The starting design is a 63-residue minibinder that pairs two of its strands with the sheet of an RloB domain-containing protein from Actinomyces. All structures and binding outcomes here are computed, not measured.

Target sequence: MSSTSTWRGEITEKEYFTALGSDPRYRARAGHGGVTIQVVRSQGHPEELVRAACWDKEHSDYPEEDQYWCVFDVEAPEPHPHLRQACQRAERAGVRTAVSNPCFELWLILHHRDHWGYLTTAQAGTLRNQLDRSVSKHINSVIYMDRRAEAAQRARSLRGRHERDRAEFPADNPSSGVDLLLDALDQAALPRF

Starting binder: MTIHDIRKSGYDPDAPEPTVEPEDDDNVVVVDTPPGASDEEGRAAYRAGRRLARRLQAERAAR

Structure prediction before any mutation:
Amino acid sequence: MSSTSTWRGEITEKEYFTALGSDPRYRARAGHGGVTIQVVRSQGHPEELVRAACWDKEHSDYPEEDQYWCVFDVEAPEPHPHLRQACQRAERAGVRTAVSNPCFELWLILHHRDHWGYLTTAQAGTLRNQLDRSVSKHINSVIYMDRRAEAAQRARSLRGRHERDRAEFPADNPSSGVDLLLDALDQAALPRF
Amino acid sequence: MTIHDIRKSGYDPDAPEPTVEPEDDDNVVVVDTPPGASDEEGRAAYRAGRRLARRLQAERAAR
Repeated sequence: MSSTSTWRGEITEKEYFTALGSDPRYRARAGHGGVTIQVVRSQGHPEELVRAACWDKEHSDYPEEDQYWCVFDVEAPEPHPHLRQACQRAERAGVRTAVSNPCFELWLILHHRDHWGYLTTAQAGTLRNQLDRSVSKHINSVIYMDRRAEAAQRARSLRGRHERDRAEFPADNPSSGVDLLLDALDQAALPRF
Repeated sequence: MTIHDIRKSGYDPDAPEPTVEPEDDDNVVVVDTPPGASDEEGRAAYRAGRRLARRLQAERAAR
């Protein structure tokens, strides 16, 4: 990661999910409530994030309508301790997880091209910066939004390879489950007629 | 949908209480909670954000 333009050199989850929510398919319209996205951002450990999401789910005023997701980086070469326990706790509570190995930047890379080889967190950040041609102070989210289907296909292909190789968390580098979050959004946005 | 996400930017101990803001598009509500926020502050911000999200959704559906 470049220290001189950290926020400019990265596409953050916030910017990505904000752009995602602008998609007309998710907007409320006559006869359809649409899907509103709430992004809760915290600096903390995965266990703390899961605890917060579980509490939010348990105290939801609209438990039948709301979905809860946690977005995690595995990290490499040193994975987060206890991330597996955090994911298992989320699953037991009905909180879904979108896990990227080593990090969310891998999901962004998949919008540009295939990538099959092992990546550290630092390498993923460097490669993403190169692919974005980081000459702008802002990330052009339109480019990413137009390529979501390609990214999802590439994520599925990676997952299929790891399944064939019997590579399991955290050895399933690289991979991302953000495509499953996108599928859930698309499903939630479908008309009910 | 509520997405819980880890902020990658540095912690600022002087940061104000968690904030709830609609973004450029009123279909997204962002709640930023600093690492030092109490559980009560985080929960209050979440609930305020949730109420705002529901209100925006209802207003759009009525059009």

The binder's first strand, M1 to R7, runs between the target strands carrying T36 to S42 and Q67 to V71, hydrogen-bonding to both backbones. Binder V28 to T33 pairs along target I37 to R41, while a binder helix lies across target Q38, W55 and Y62. Each candidate is made from, and compared with, the best design so far, the incumbent.

## Candidate 1: positions 6 and 31

With I to L at position 6 and V to A at position 31, predicted binding is weaker. Binder I6 originally rests against target L49, and binder V31 against target Q38 and V40. The candidate cannot be placed reliably, so lost packing is only a guess, and neither edit can be singled out.

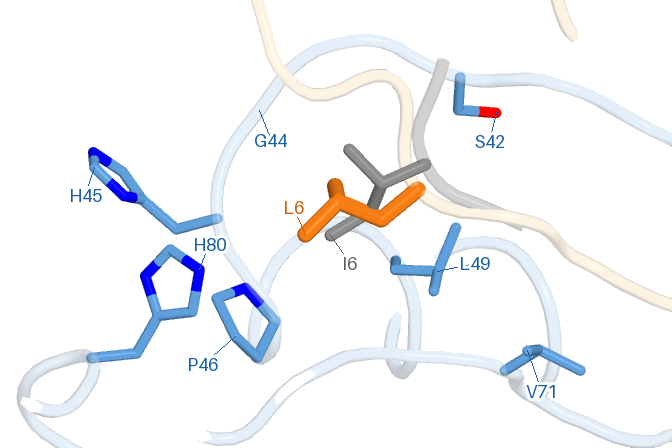
I to L at position 6, with the old side chain gray, the new one orange, and target residues including P46 and L49 blue. Here and below, any dashes link polar atoms that lie close in one sampled model; some don't hold up in repeat predictions, and the text doesn't count them.

## Candidate 2: position 7

R to Y at position 7 leaves predicted binding about the same, and the incumbent stays. Tyrosine removes a positive charge beside target R41, touches target E10 and keeps the backbone pairing with target S42. Binder N27 loses its hydrogen bond to target T36, which may offset any relief.

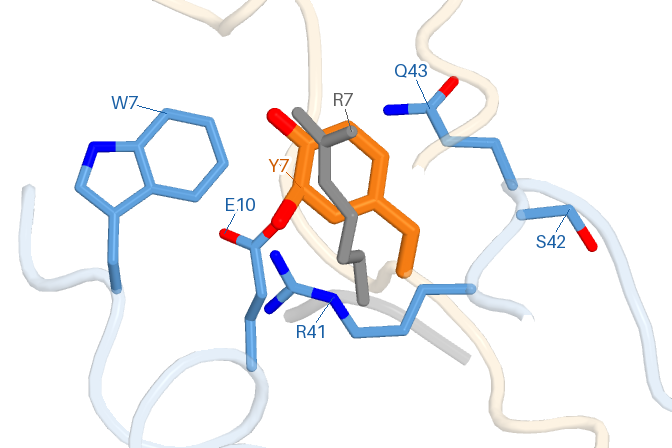
R to Y at position 7, with target E10, R41, S42 and Q43.

## Candidate 3: position 11

Y to F at position 11 is computed to be roughly neutral and is not kept. The tyrosine only grazes target Q43, whereas phenylalanine meets target W7. The hydroxyl seems dispensable in this loop.

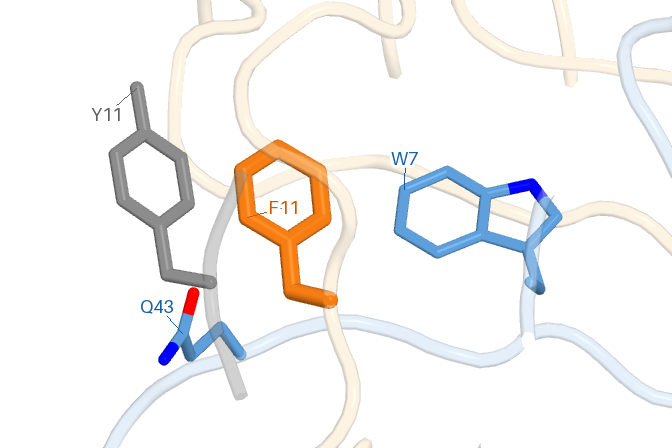
Y to F at position 11, with target W7 and Q43.

## Candidate 4: positions 1 and 27

Together, M to L at position 1 and N to I at position 27 are predicted to diminish binding. In the incumbent, binder M1 nestles among target W69, L181, A184 and L185, and binder N27 hydrogen-bonds to target T36 and the backbone of G21 and V35. Isoleucine's side chain cannot make such bonds, but with paired edits and no trustworthy placement, the cause remains open.

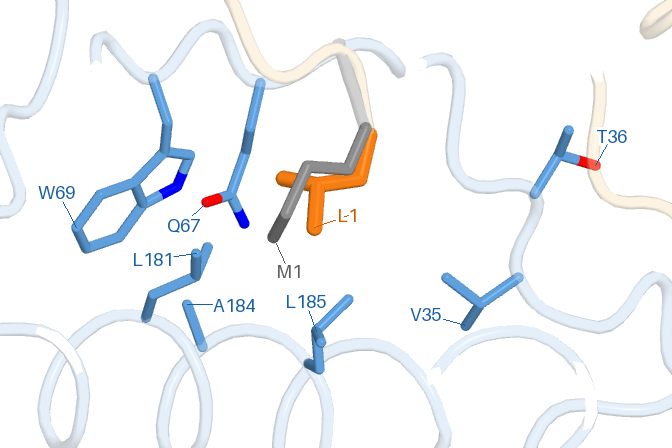
M to L at position 1, with target W69, L181, A184 and L185.

## Candidate 5: positions 5 and 50

With D to E at position 5 and R to E at position 50, predicted binding is stronger, and both edits are carried forward. Binder E5 remains near the like-charged target E13, but its longer side chain reaches target V39 and forms a salt bridge with target R41.

On the helix, binder E50 gives up arginine's salt bridge to target D66 and hydrogen-bonds to target S60 and the D61 backbone, despite the acidic surroundings. Either edit could account for the gain.

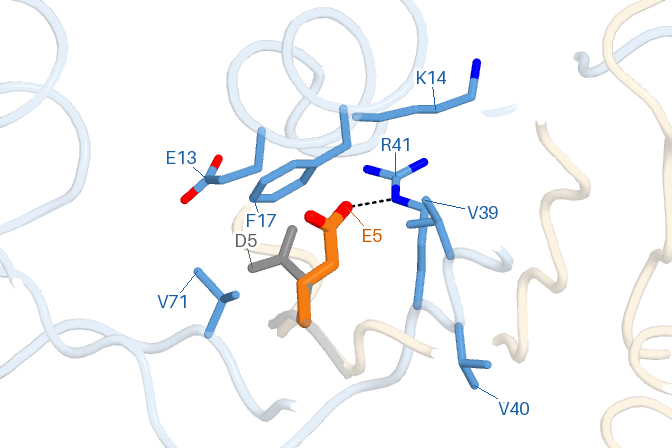
D to E at position 5, with target E13, V39 and R41.

## Candidate 6: position 35

P to A at position 35 makes little difference to predicted binding, so proline stays. Both residues lie against target Q43, suggesting that this loop contact does not need the ring.

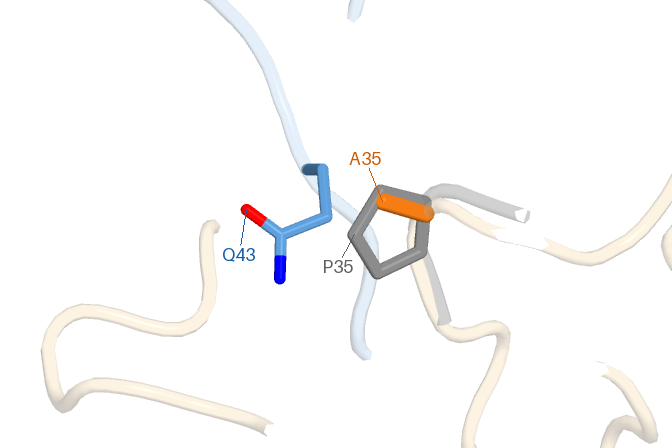
P to A at position 35, with target Q43.

## Candidate 7: position 46

Y to F at position 46 is computed to be favorable and joins the incumbent. This helix residue still lies against target Q38, V40 and D56 and now touches target S60, while binder E50 gains a hydrogen bond to target Y68. Removing the hydroxyl may let the ring and its polar neighbors settle more comfortably.

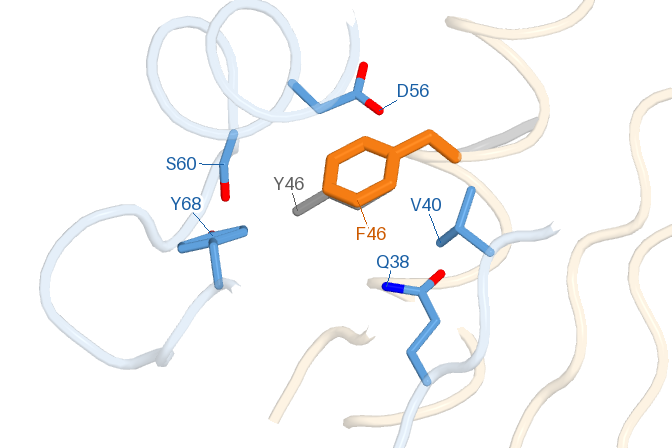
Y to F at position 46, with target Q38, V40, D56, S60 and Y68.

## Candidate 8: position 32

After D to K at position 32, predicted binding is much weaker. The aspartate on this strand forms a salt bridge with target R41, and lysine puts a positive charge there instead. The binder shifts, and its I3 and H4 lose contact with target F17 and C70, respectively. Turning attraction into repulsion probably unsettles the wider interface.

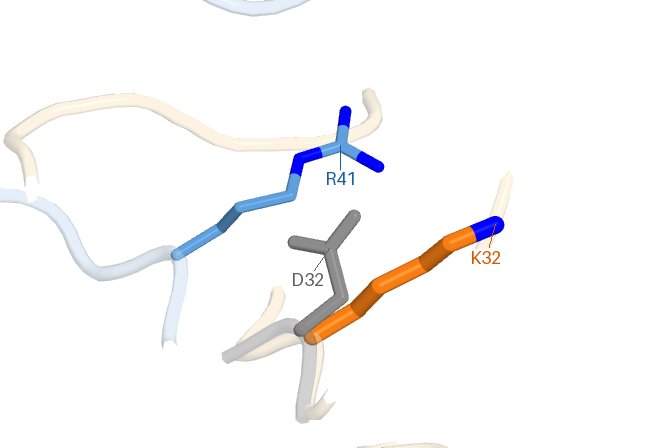
D to K at position 32, with target R41.

## Candidate 9: position 23

E to R at position 23 leaves predicted binding essentially unchanged and is dropped. A salt bridge with target K14 becomes a like-charge pairing, while binder R60 gains contacts with target A28 and G33. Those may compensate, or a loop may absorb a charge reversal more easily than a paired strand.

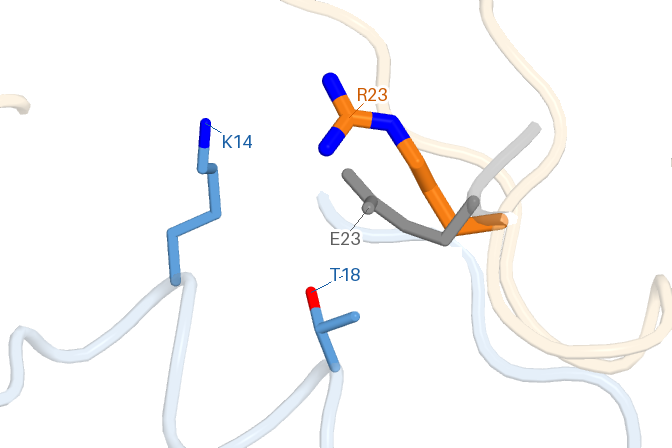
E to R at position 23, with target K14 and T18.

## Candidate 10: position 57

Q to R at position 57 is computed to be about neutral, so the incumbent stands. Near the end of the helix, glutamine hydrogen-bonds to the backbone of target G33 and G34. Arginine keeps the latter bond and leans on target G33, apparently an even trade.

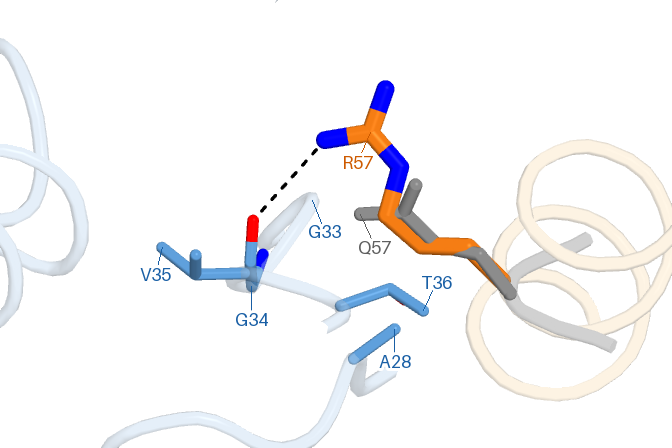
Q to R at position 57, with target G33 and G34.

## Candidate 11: positions 29 and 50

Combining V to P at position 29 with E to N at position 50 is predicted to diminish binding sharply. Binder V29 pairs with the backbone of target I37 and V39, and proline lacks the amide hydrogen that full pairing needs. That makes it a plausible culprit, but asparagine could also disturb the bonds from binder E50 to target S60, D61 and Y68. The modelled arrangement is too uncertain to tell.

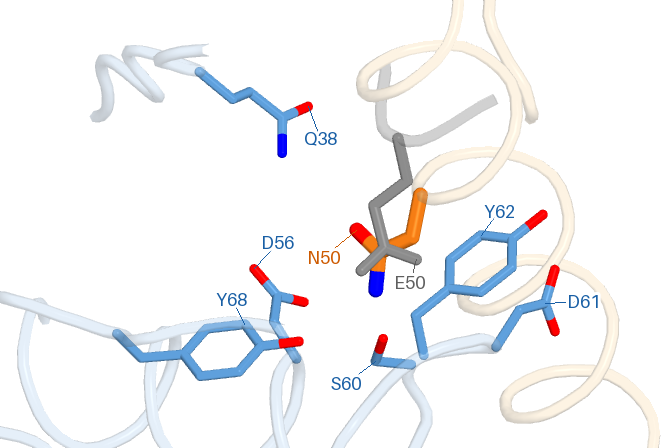
E to N at position 50, overlaid on the incumbent's pose, with target S60, D61, Y62 and Y68.

## Candidate 12: position 11

Y to W at position 11 is predicted to boost binding, giving a new incumbent. The loop contact moves from target Q43 to S42. Elsewhere, binder D25 gains a salt bridge to target R27, while binder E5 loses its bridge to target R41. Since phenylalanine made no difference in an earlier background, the indole's larger surface may be what helps.

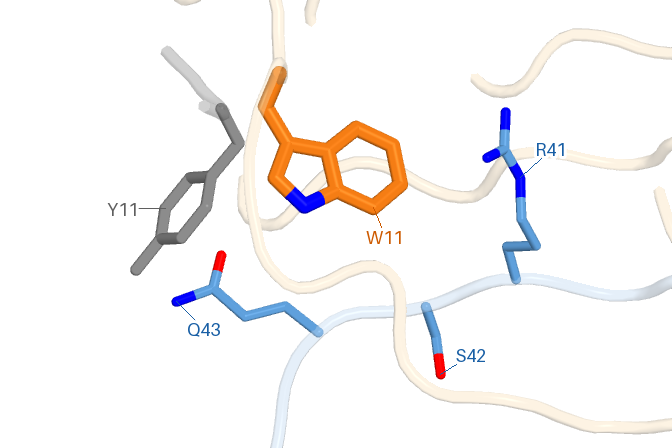
Y to W at position 11, with target R41, S42 and Q43.

## Candidate 13: position 4

H to M at position 4 is computed to be unfavorable. Histidine sits among target V40, L49, A53 and C70 and hydrogen-bonds to target D56. The new methionine instead occupies the site around target W69 and L181 formerly held by binder M1, so the strand slips out of register. Histidine's mix of packing and polar bonding probably helps set the alignment.

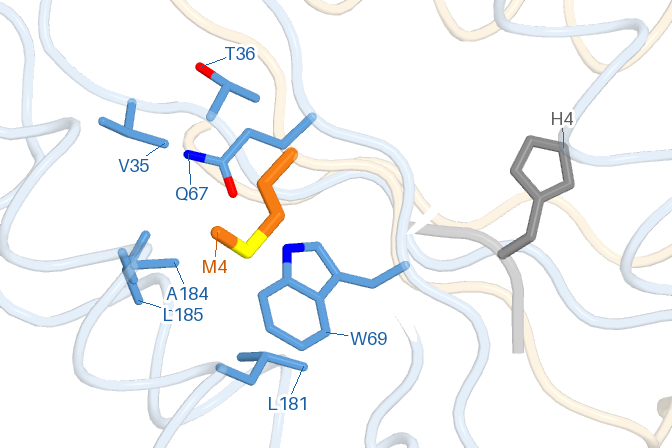
H to M at position 4, with the old binder overlaid on the new pose beside target W69, L181, A184 and L185.

## Candidate 14: position 6

With I to P at position 6, predicted binding is weaker. Isoleucine fits against target H45, P46 and L49, whereas proline only brushes target S42, G44, L49 and V71. Binder M1 and T2 also lose hydrogen bonds to target D66. Poorer packing and a constrained backbone are both likely costs.

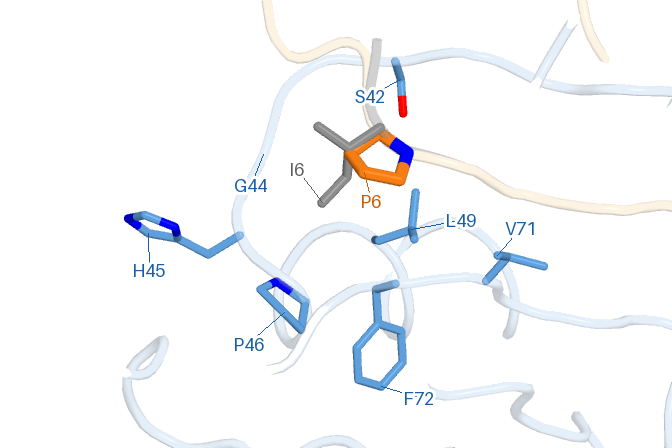
I to P at position 6, with target H45, P46 and L49.

## Candidate 15: positions 8 and 33

K to E at position 8 and T to V at position 33 are together predicted to boost binding, and both are kept. Binder E8 gives up lysine's salt bridges to target E13 and D73, gains a backbone hydrogen bond to target Q43 and sits near the like-charged target E75. Binder V33 retains the backbone pairing with target R41. Valine suits strands, but these contacts do not readily explain the gain, and neither edit is tested alone.

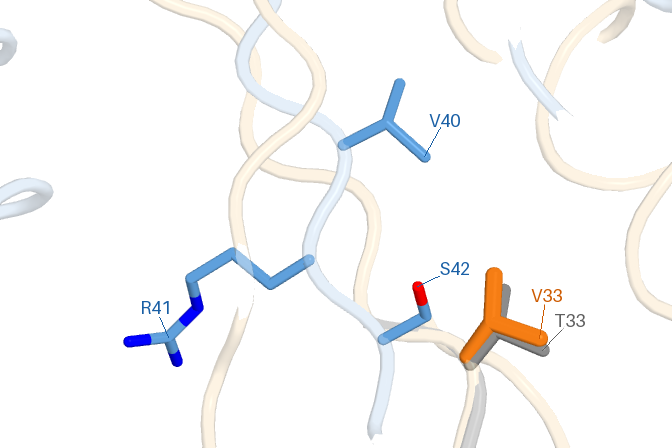
T to V at position 33, with target V40, R41 and S42.

## The resulting design

Candidate 15 is the best overall, with far stronger predicted binding than the start. It carries the new residues E5, E8, W11, V33, F46 and E50.

Final binder: MTIHEIRESGWDPDAPEPTVEPEDDDNVVVVDVPPGASDEEGRAAFRAGERLARRLQAERAAR

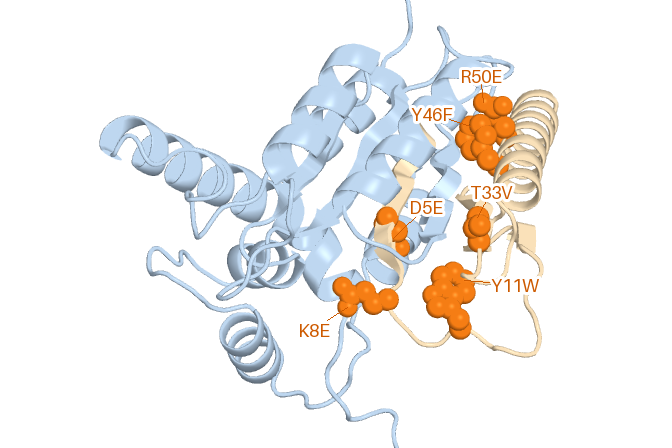
The final complex, with the target pale blue, the binder pale orange and side chains that differ from the start as orange spheres.

The predictions favor a binder that preserves backbone pairing along positions 1 to 7 and 29 to 33. Hydrophobic side chains at binder positions 1, 3 and 6 meet nonpolar patches around target W69, F17 and L49, while histidine at 4 combines packing with a bond to target D56. Binder N27 supplies polar bonds to the target backbone, and an acid at position 32 suits target R41.

Among single edits, the predictions favor phenylalanine at binder position 46 and tryptophan at 11. Binder E5 with E50, and E8 with V33, are supported only as pairs, while positions 7, 23, 35 and 57 tolerate the substitutions tried. The changes to avoid are proline in the paired strands, a positive charge at position 32, and a methionine at position 4 that can take the place of binder M1.